Designing a nanobody against 6-carboxy-5,6,7,8-tetrahydropterin synthase

Our target is 6-carboxy-5,6,7,8-tetrahydropterin synthase, an enzyme from the bacterial family Chromatiaceae. The site spans a helix, a strand and nearby loops, mixing charged and hydrophobic side chains. Every structure and binding outcome here is a computer prediction, with nothing measured.

Here is the target: MAWRVGSSRGGRTHPRRTGGGHERRFGLAEQTLTRIEISKDYLNFSAGHFTIFSATERENLHGHNFQVRCAVTAAVGPNGLAFDYVELKQVLKALCDTFDEQLLLPELSPYLRLERQQGQVVALFADERMTFLERDVLLLPIRNVTIEELAPLLLERLRDRPELADMRLQRIELGVSSGSGQWAVASSGPPQIGS

And here is the starting nanobody, our initial working design: EVQLVESGGGLVQPGGSLRLSCAASGVTVSNMVGGWFRQAPGKGREFVATHYGARSGGRTNYADSVKGRFTISRDNAGNSVYLQMNSLRAEDTAVYYCLFLPLIARISSGNWRYWGQGTQVTVSS

Modelled complex:
């Protein structure tokens, strides 16, 4: 009867001092998190749209001056600064400008078929046909051009900006209004945004 | 050139399952909205599902008609999006088309504007 030897190759491992970082897993460095709101009148865009209600009902084409606001949560550094406010405002302004003076059309609508042909966009709704110059139209990966769909879209677009990487933001909230005091706000959850 | 290639369709009995695949080449899609539309005979194209990119934590949207039965997923390393279809019904019979949409504000680009042949899903006894 042979006993099985427990160790294999290199089975003898010298206990080592676990250095580096171990003493820090419970030595919490308190960071003050501050929520900073940015709501400037110039963070807006004027755009045309229509809301679609069903296979046979939509609004007439019209426009809004959409307002945008942003709140971010960040740690305050040792010098009392969280991040460059000017840079965030510039990024938000650039985002708004990309939507300005455009007709917004929803690529994911179940009721609106969009065709793109040589500088034209053709929108088909029920028996109706609308034709626009491509330069006047912004095609959006949303189901309906509503503030509820614009807010998460703009949040995703903002989060893709490389300028935000250096800001170390833990939470981003982005709000959109069509100007009547109603706001739709989309937010990123802290654990899934990465570090 | 940009290509989107759908696969995984077929004939299946009601209550069965299929998994559709869409592979993109000629463009990196990790920061695009990935999604699926379908077109049943005699009907227009219908939204099915979208999957936002990795920065969104994989946020998804579904048509009400497929919620709870279909699951969209993504493999950014393989430049692909998938649609797992469970509990299939006759009403799910359609050609399924994939898409990738950039979040850019001015001009959509690439072959996502060129609808391919799609992949046929037929649910019948």
């Amino acid at each position: 009867m042979a006993w099985r030897v427990g160790s294999s190759r290199g089975g003898r491992t010298h206990p080592r001092r676990t250095g580096g970082g171990h003493e820090r897993r419970f030595g919490l460095a308190e960071q003050t998190l501050t929520r900073i709101e940015i709501s400037k009148d110039y963070l807006n865009f004027s755009a045309g749209h229509f809301t679609i209600f069903s296979a046979t009902e939509r609004e007439n084409l019209h426009g809004h001056n959409f307002q945008v606001r942003c709140a971010v949560t960040a740690a305050v550094g040792p010098n009392g600064l969280a991040f460059d406010y000017v840079e965030l405002k510039q990024v938000l302004k650039a985002l708004c400008d990309t939507f300005d003076e455009q007709l917004l059309l929803p690529e994911l609508s179940p009721y609106l078929r969009l065709e793109r042909q040589q500088g034209q966009v053709v929108a088909l709704f029920a028996d109706e046909r609308m034709t626009f110059l491509e330069r006047d139209v912004l095609l959006l990966p949303i189901r309906n051009v509503t503030i509820e769909e614009l807010a998460p879209l703009l949040l995703e677009r903002l989060r893709d900006r490389p300028e935000l990487a250096d800001m170390r933001l833990q939470r981003i909230e982005l709000g959109v209004s069509s100007g009547s005091g109603q706001w739709a706000v989309a937010s990123s959850g802290p654990p899934q945004i990465g570090s | 050139e940009v290509q989107l290639v759908e696969s995984g369709g077929g004939l299946v009995q009601p209550g069965g399952s299929l998994r559709l695949s869409c592979a993109a080449s000629g463009v990196t899609v990790s920061n695009m909205v990935g999604g699926w539309f379908r077109q049943a005979p005699g009907k227009g194209r219908e939204f099915v599902a979208t999957h936002y990119g990795a920065r969104s934590g994989g946020r998804t949207n579904y048509a009400d008609s497929v919620k709870g039965r279909f699951t969209i997923s993504r493999d950014n390393a393989g430049n692909s999006v998938y649609l797992q279809m469970n509990s299939l019904r006759a009403e799910d019979t359609a050609v399924y088309y994939c898409l990738f949409l950039p979040l850019i504000a001015r001009i959509s680009s690439g072959n996502w504007r060129y609808w391919g042949q799609g992949t046929q899903v037929t649910v019948s006894s």

Numbering runs sequentially along each chain, without an antibody scheme. All mutations are in the nanobody.

We begin with Tyr52 to Asp in CDR2 and Leu103 to Ile in CDR3, and predicted affinity falls. Tyr52 had hydrogen bonded to the target's Pro141 backbone, while Leu103 lay against its helix at Leu153, Glu156 and Arg157. The variant cannot be placed reliably. Aspartate might repel Glu156, but we cannot separate the mutations.

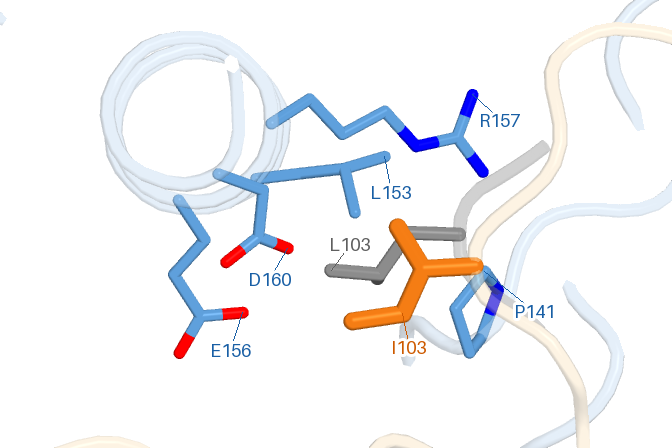
Leu103 to Ile near target Leu153, Glu156 and Arg157, with the old side chain gray, the new one orange and target residues blue. Here and below, any dashes link polar atoms that lie close in one sampled model; a bond that most other predictions lack is treated as absent in the text.

Next is Ile107 to Pro in CDR3, and computed binding goes up. Isoleucine only brushed the target's Arg116 and Glu134, whereas proline nestles against Val121, Glu134 and Leu139. The nanobody's Ser108 and Trp112 also gain contacts, though Phe47 loses its own. The ring may hold the loop in a shape that suits this patch. This becomes the working design.

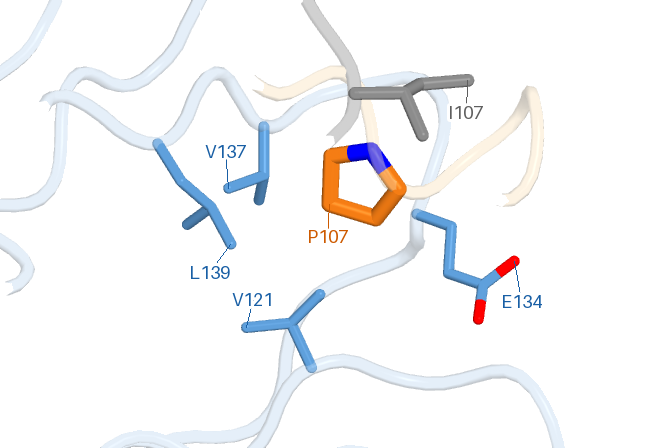
Ile107 to Pro beside target Val121, Glu134 and Leu139, with the old binder overlaid on the new pose.

With Tyr52 to Arg, predicted affinity increases. In the working design, tyrosine was only grazing the target. Arginine hydrogen bonds to the target's Pro141 backbone and forms a salt bridge with Glu156, so a long, positive side chain seems suited to reaching both. We keep it.

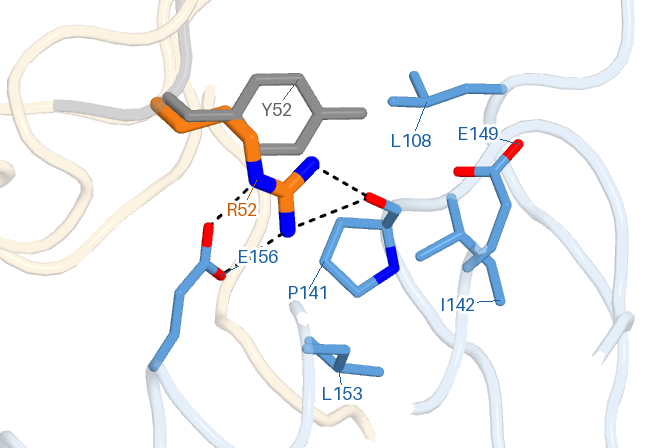
Tyr52 to Arg among target Pro141, Leu153 and Glu156.

Now take Ser108 to Leu in CDR3, where computed binding goes down. Serine touched the target's Glu134, and leucine touches Arg135 as well. The added contact does not explain the loss, though a greasy side chain may sit poorly between charged ones.

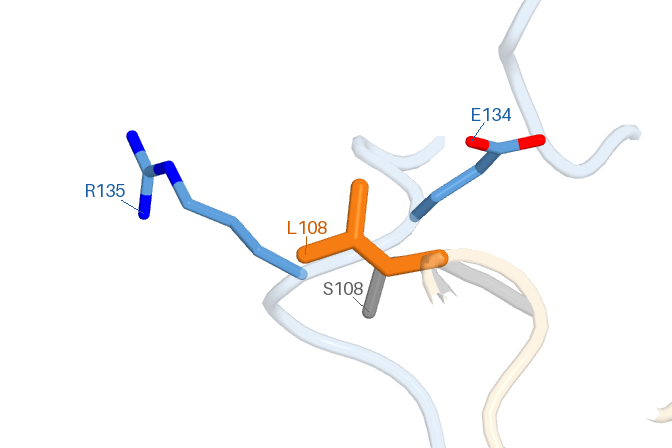
Ser108 to Leu beside target Glu134 and Arg135.

Pair Leu103 to Phe with Ile104 to Thr, and predicted affinity decreases. Phenylalanine reaches the target's Phe99 but gives up Glu156. Isoleucine had rested against the target's Phe99, Leu138, Leu140 and Arg157, and threonine retains only the leucines. A polar group may be unwelcome in that hydrophobic patch, although either mutation could be responsible.

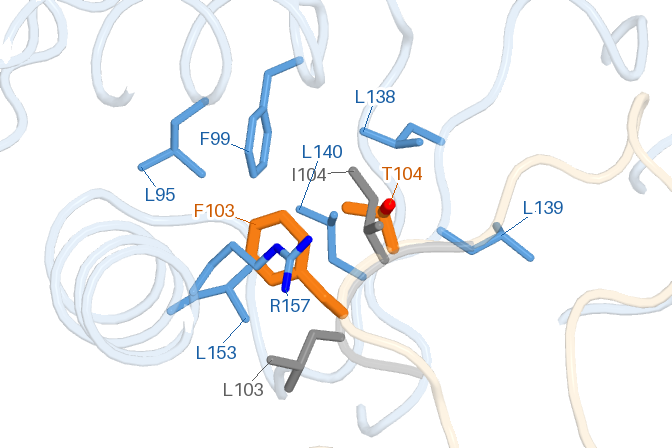
Leu103 to Phe and Ile104 to Thr near target Phe99, Leu138, Leu140 and Leu153.

This design combines Asn31 to Arg in CDR1 with Ile104 to Val and Ala105 to Pro. Predicted affinity falls sharply. Arg31 gains a salt bridge to the target's Asp160, but the pose shifts and Val104 has hardly any contact. Ala105 had made a backbone-to-backbone hydrogen bond with the target's Leu139, and proline, leaning instead on Leu138 and Arg157, loses it. Having no backbone NH to donate, proline is a plausible culprit.

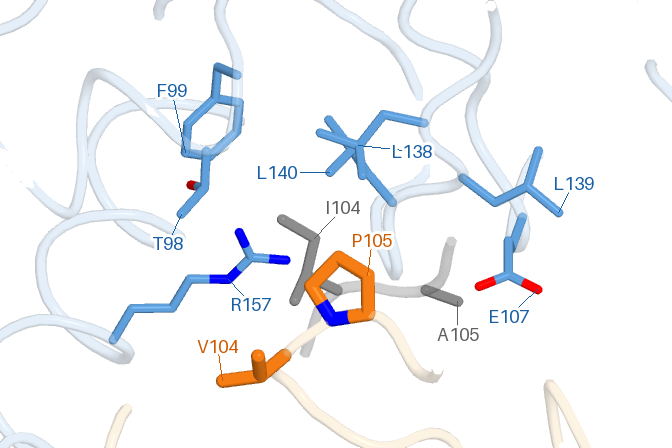
Ile104 to Val and Ala105 to Pro near target Leu138, Leu139 and Arg157.

For Arg52 to Ser, Arg55 to Gly and Pro102 to Arg, computed binding goes down. Ser52 hydrogen bonds to the target's Glu156, but the salt bridge and the bond to Pro141 are gone. Gly55 loses arginine's salt bridge to target Asp160 and its backbone bond to Arg159, and Arg102 finds no lasting partner. Weaker pairing with the acidic helix may be the cost.

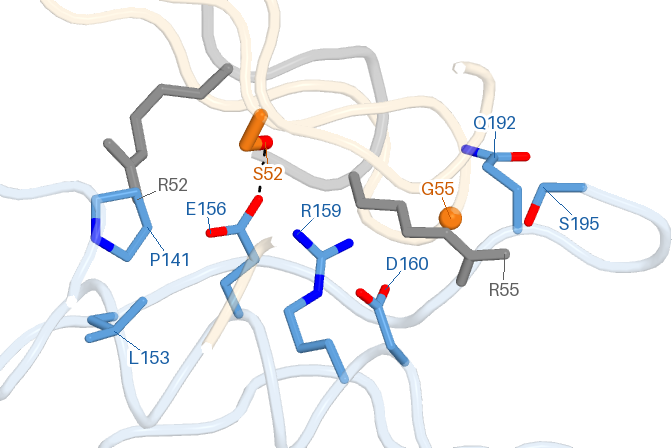
Arg52 to Ser and Arg55 to Gly near target Pro141, Glu156 and Asp160.

Now we combine Asn31 to Arg, Arg55 to Pro and Ile104 to Val, and predicted affinity rises. Arg31 takes over the salt bridge to the target's Asp160, Pro55 rests against Glu156 and Asp160, and Val104 keeps isoleucine's partners. We carry all three forward without crediting any one. Arg31 and Val104 also appeared alongside Pro105, which strengthens our suspicion of that proline.

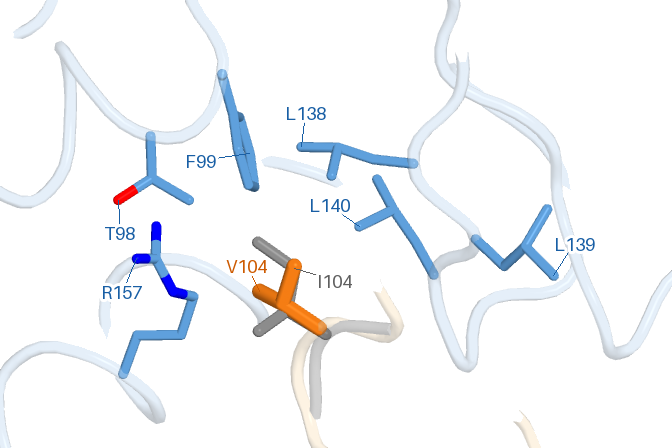
Ile104 to Val among target Phe99, Leu138, Leu140 and Arg157.

Arg52 to Phe comes next, and predicted affinity decreases steeply. The ring still touches the target's Glu156, but it can form neither the salt bridge nor the hydrogen bond to Pro141. Since this mutation stands alone, it is good evidence that those polar interactions matter.

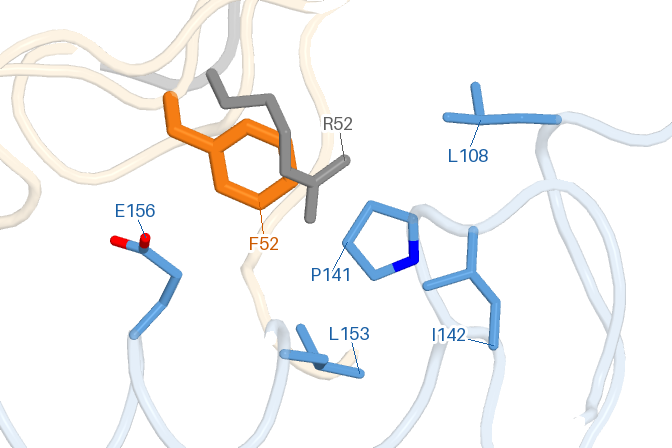
Arg52 to Phe near target Pro141 and Glu156.

With Arg31 to His, Pro55 to Asn and Gly57 to Arg, computed binding goes down. His31 stays against the target's Asp160 without the salt bridge, Asn55 hydrogen bonds to that aspartate, and Arg57 only skims the surface. The nanobody's Arg59 also loses a salt bridge to target Glu156. New hydrogen bonds may not make up for lost charge pairs.

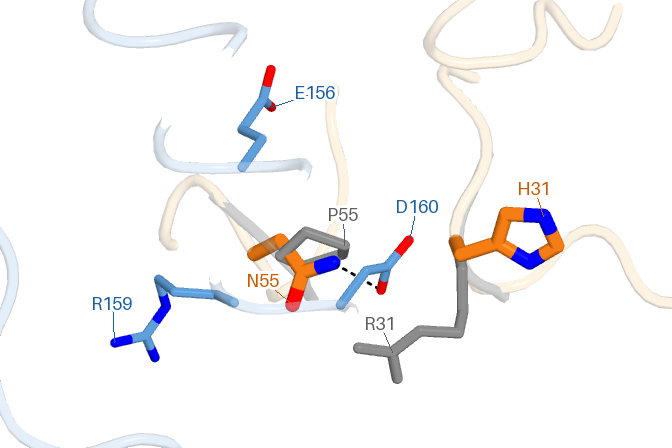
Arg31 to His and Pro55 to Asn near target Glu156 and Asp160.

Ser109 to Glu, in CDR3, leaves predicted affinity about the same. Neither residue holds a contact with the target, which probably explains the indifference. Serine stays.

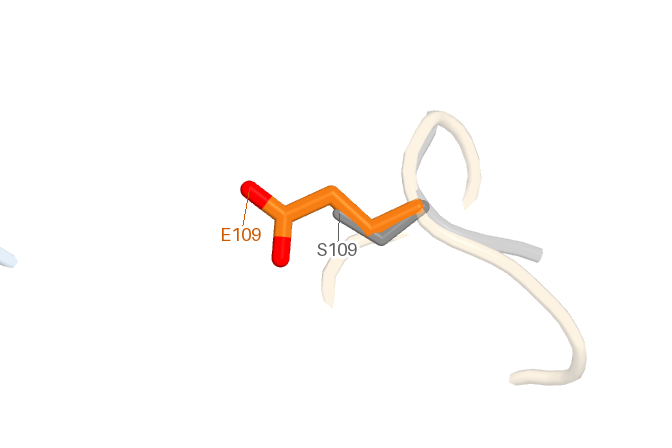
Ser109 to Glu, with no target residue close enough to draw.

Consider Arg106 to Lys with Arg113 to Gly, both in CDR3. Predicted affinity increases. Arg106 simply lay against the target's Leu138, whereas lysine also hydrogen bonds to Gln102 and the backbone of Arg135 and Val137. Gly113 gives up a salt bridge to target Glu107, while the framework's Arg45 and CDR3's Leu99 gain contacts with that target loop. Lysine's compact tip may fit better, or glycine may let the nanobody settle. Both join the working design.

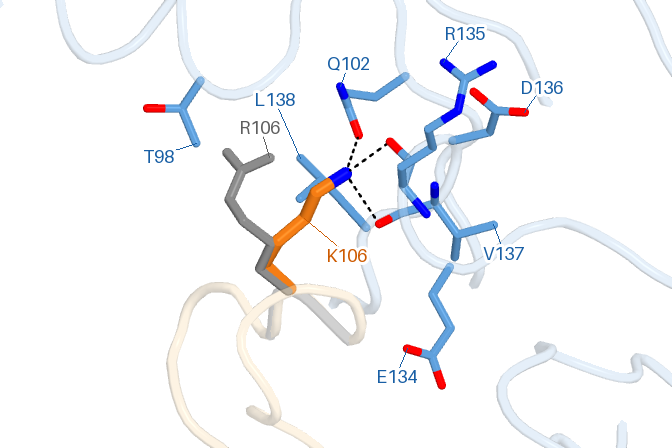
Arg106 to Lys beside target Gln102, Arg135, Val137 and Leu138.

Under Arg52 to Tyr, Leu101 to Gly and Trp112 to Tyr, computed binding goes down a long way. No dependable pose emerges. We have removed Arg52's salt bridge, Leu101's side chain against the target's Glu107, Leu108 and Pro141, and Trp112's broad ring against Glu115, Arg116, Val121, Glu134 and Leu139. Any of these could contribute.

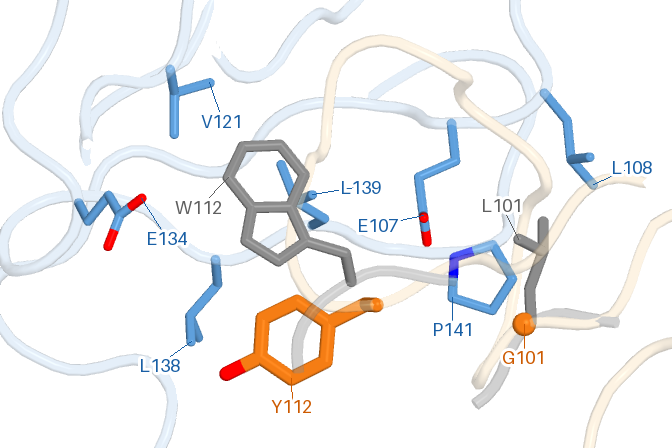
Leu101 to Gly and Trp112 to Tyr near target Leu108, Val121 and Leu139, overlaid on the earlier pose.

Then comes Pro102 to Val with Ala105 to Leu, and predicted affinity falls heavily. Again the placement is uncertain, so we have no new contacts to read. Pro102 had little contact but may shape the loop, while leucine may be too bulky where Ala105 meets the target's Leu139.

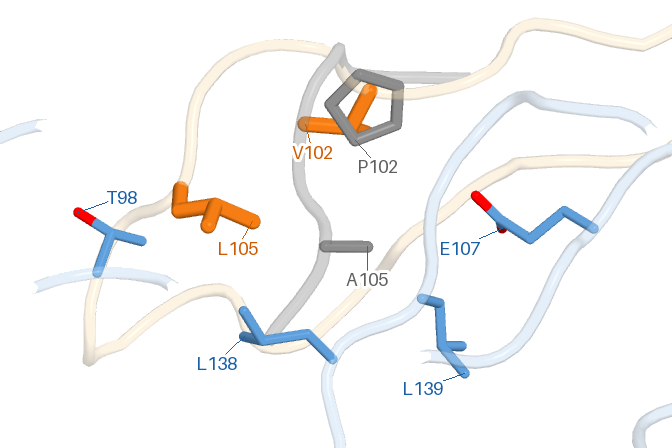
Pro102 to Val and Ala105 to Leu near target Glu107 and Leu139, overlaid on the earlier pose.

With Leu103 to Met, computed binding is essentially unchanged. Methionine keeps the target's Glu156 and Arg157 but lets go of Leu153. A flexible hydrophobic chain seems an adequate substitute, and we retain leucine.

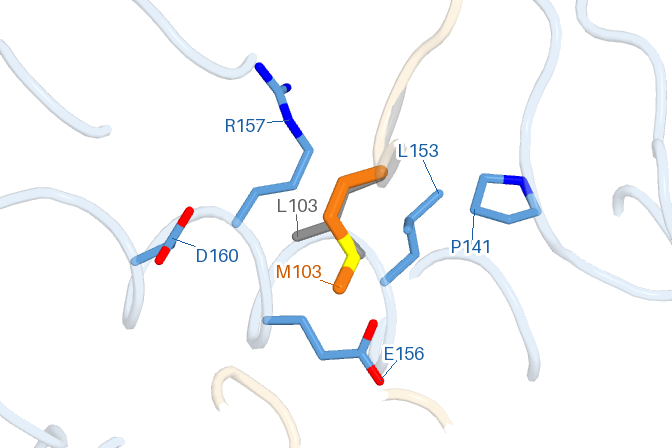
Leu103 to Met near target Leu153, Glu156 and Arg157.

The best design overall therefore carries Arg31, Arg52, Pro55, Val104, Lys106, Pro107 and Gly113. Its predicted affinity is far above the start, and its interface is modelled with confidence.

Its sequence is: EVQLVESGGGLVQPGGSLRLSCAASGVTVSRMVGGWFRQAPGKGREFVATHRGAPSGGRTNYADSVKGRFTISRDNAGNSVYLQMNSLRAEDTAVYYCLFLPLVAKPSSGNWGYWGQGTQVTVSS

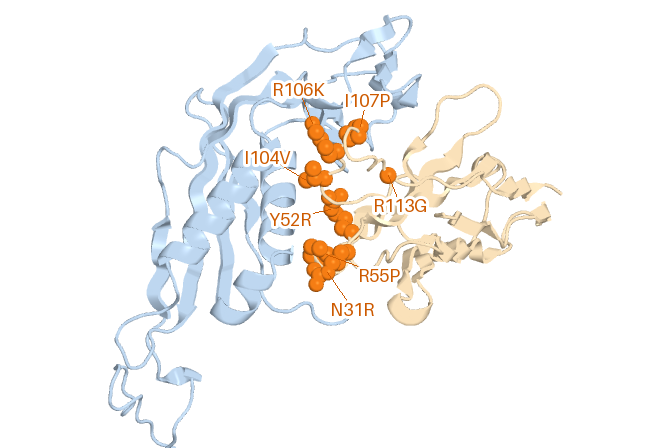
The final complex, with the target pale blue, the nanobody pale orange and its mutated side chains as orange spheres.

So what does this target want? The predictions favor positive charge facing its acidic helix, most clearly nanobody Arg52 at Glu156, supported by Arg59 there and Arg31 at Asp160. Along the target's strand, they favor an aliphatic residue at nanobody position 104, a small one at 105 that preserves the backbone bond to Leu139, and proline at 107. Lysine at 106 is favored in company with glycine at 113. Nanobody Leu101, Trp112 and either leucine or methionine at 103 supply further packing.

The predictions argue against phenylalanine at nanobody position 52 and leucine at 108. More tentatively, since these came with other mutations, they discourage acidic or short residues at 52, threonine at 104, proline or bulk at 105, and smaller side chains at 101 and 112.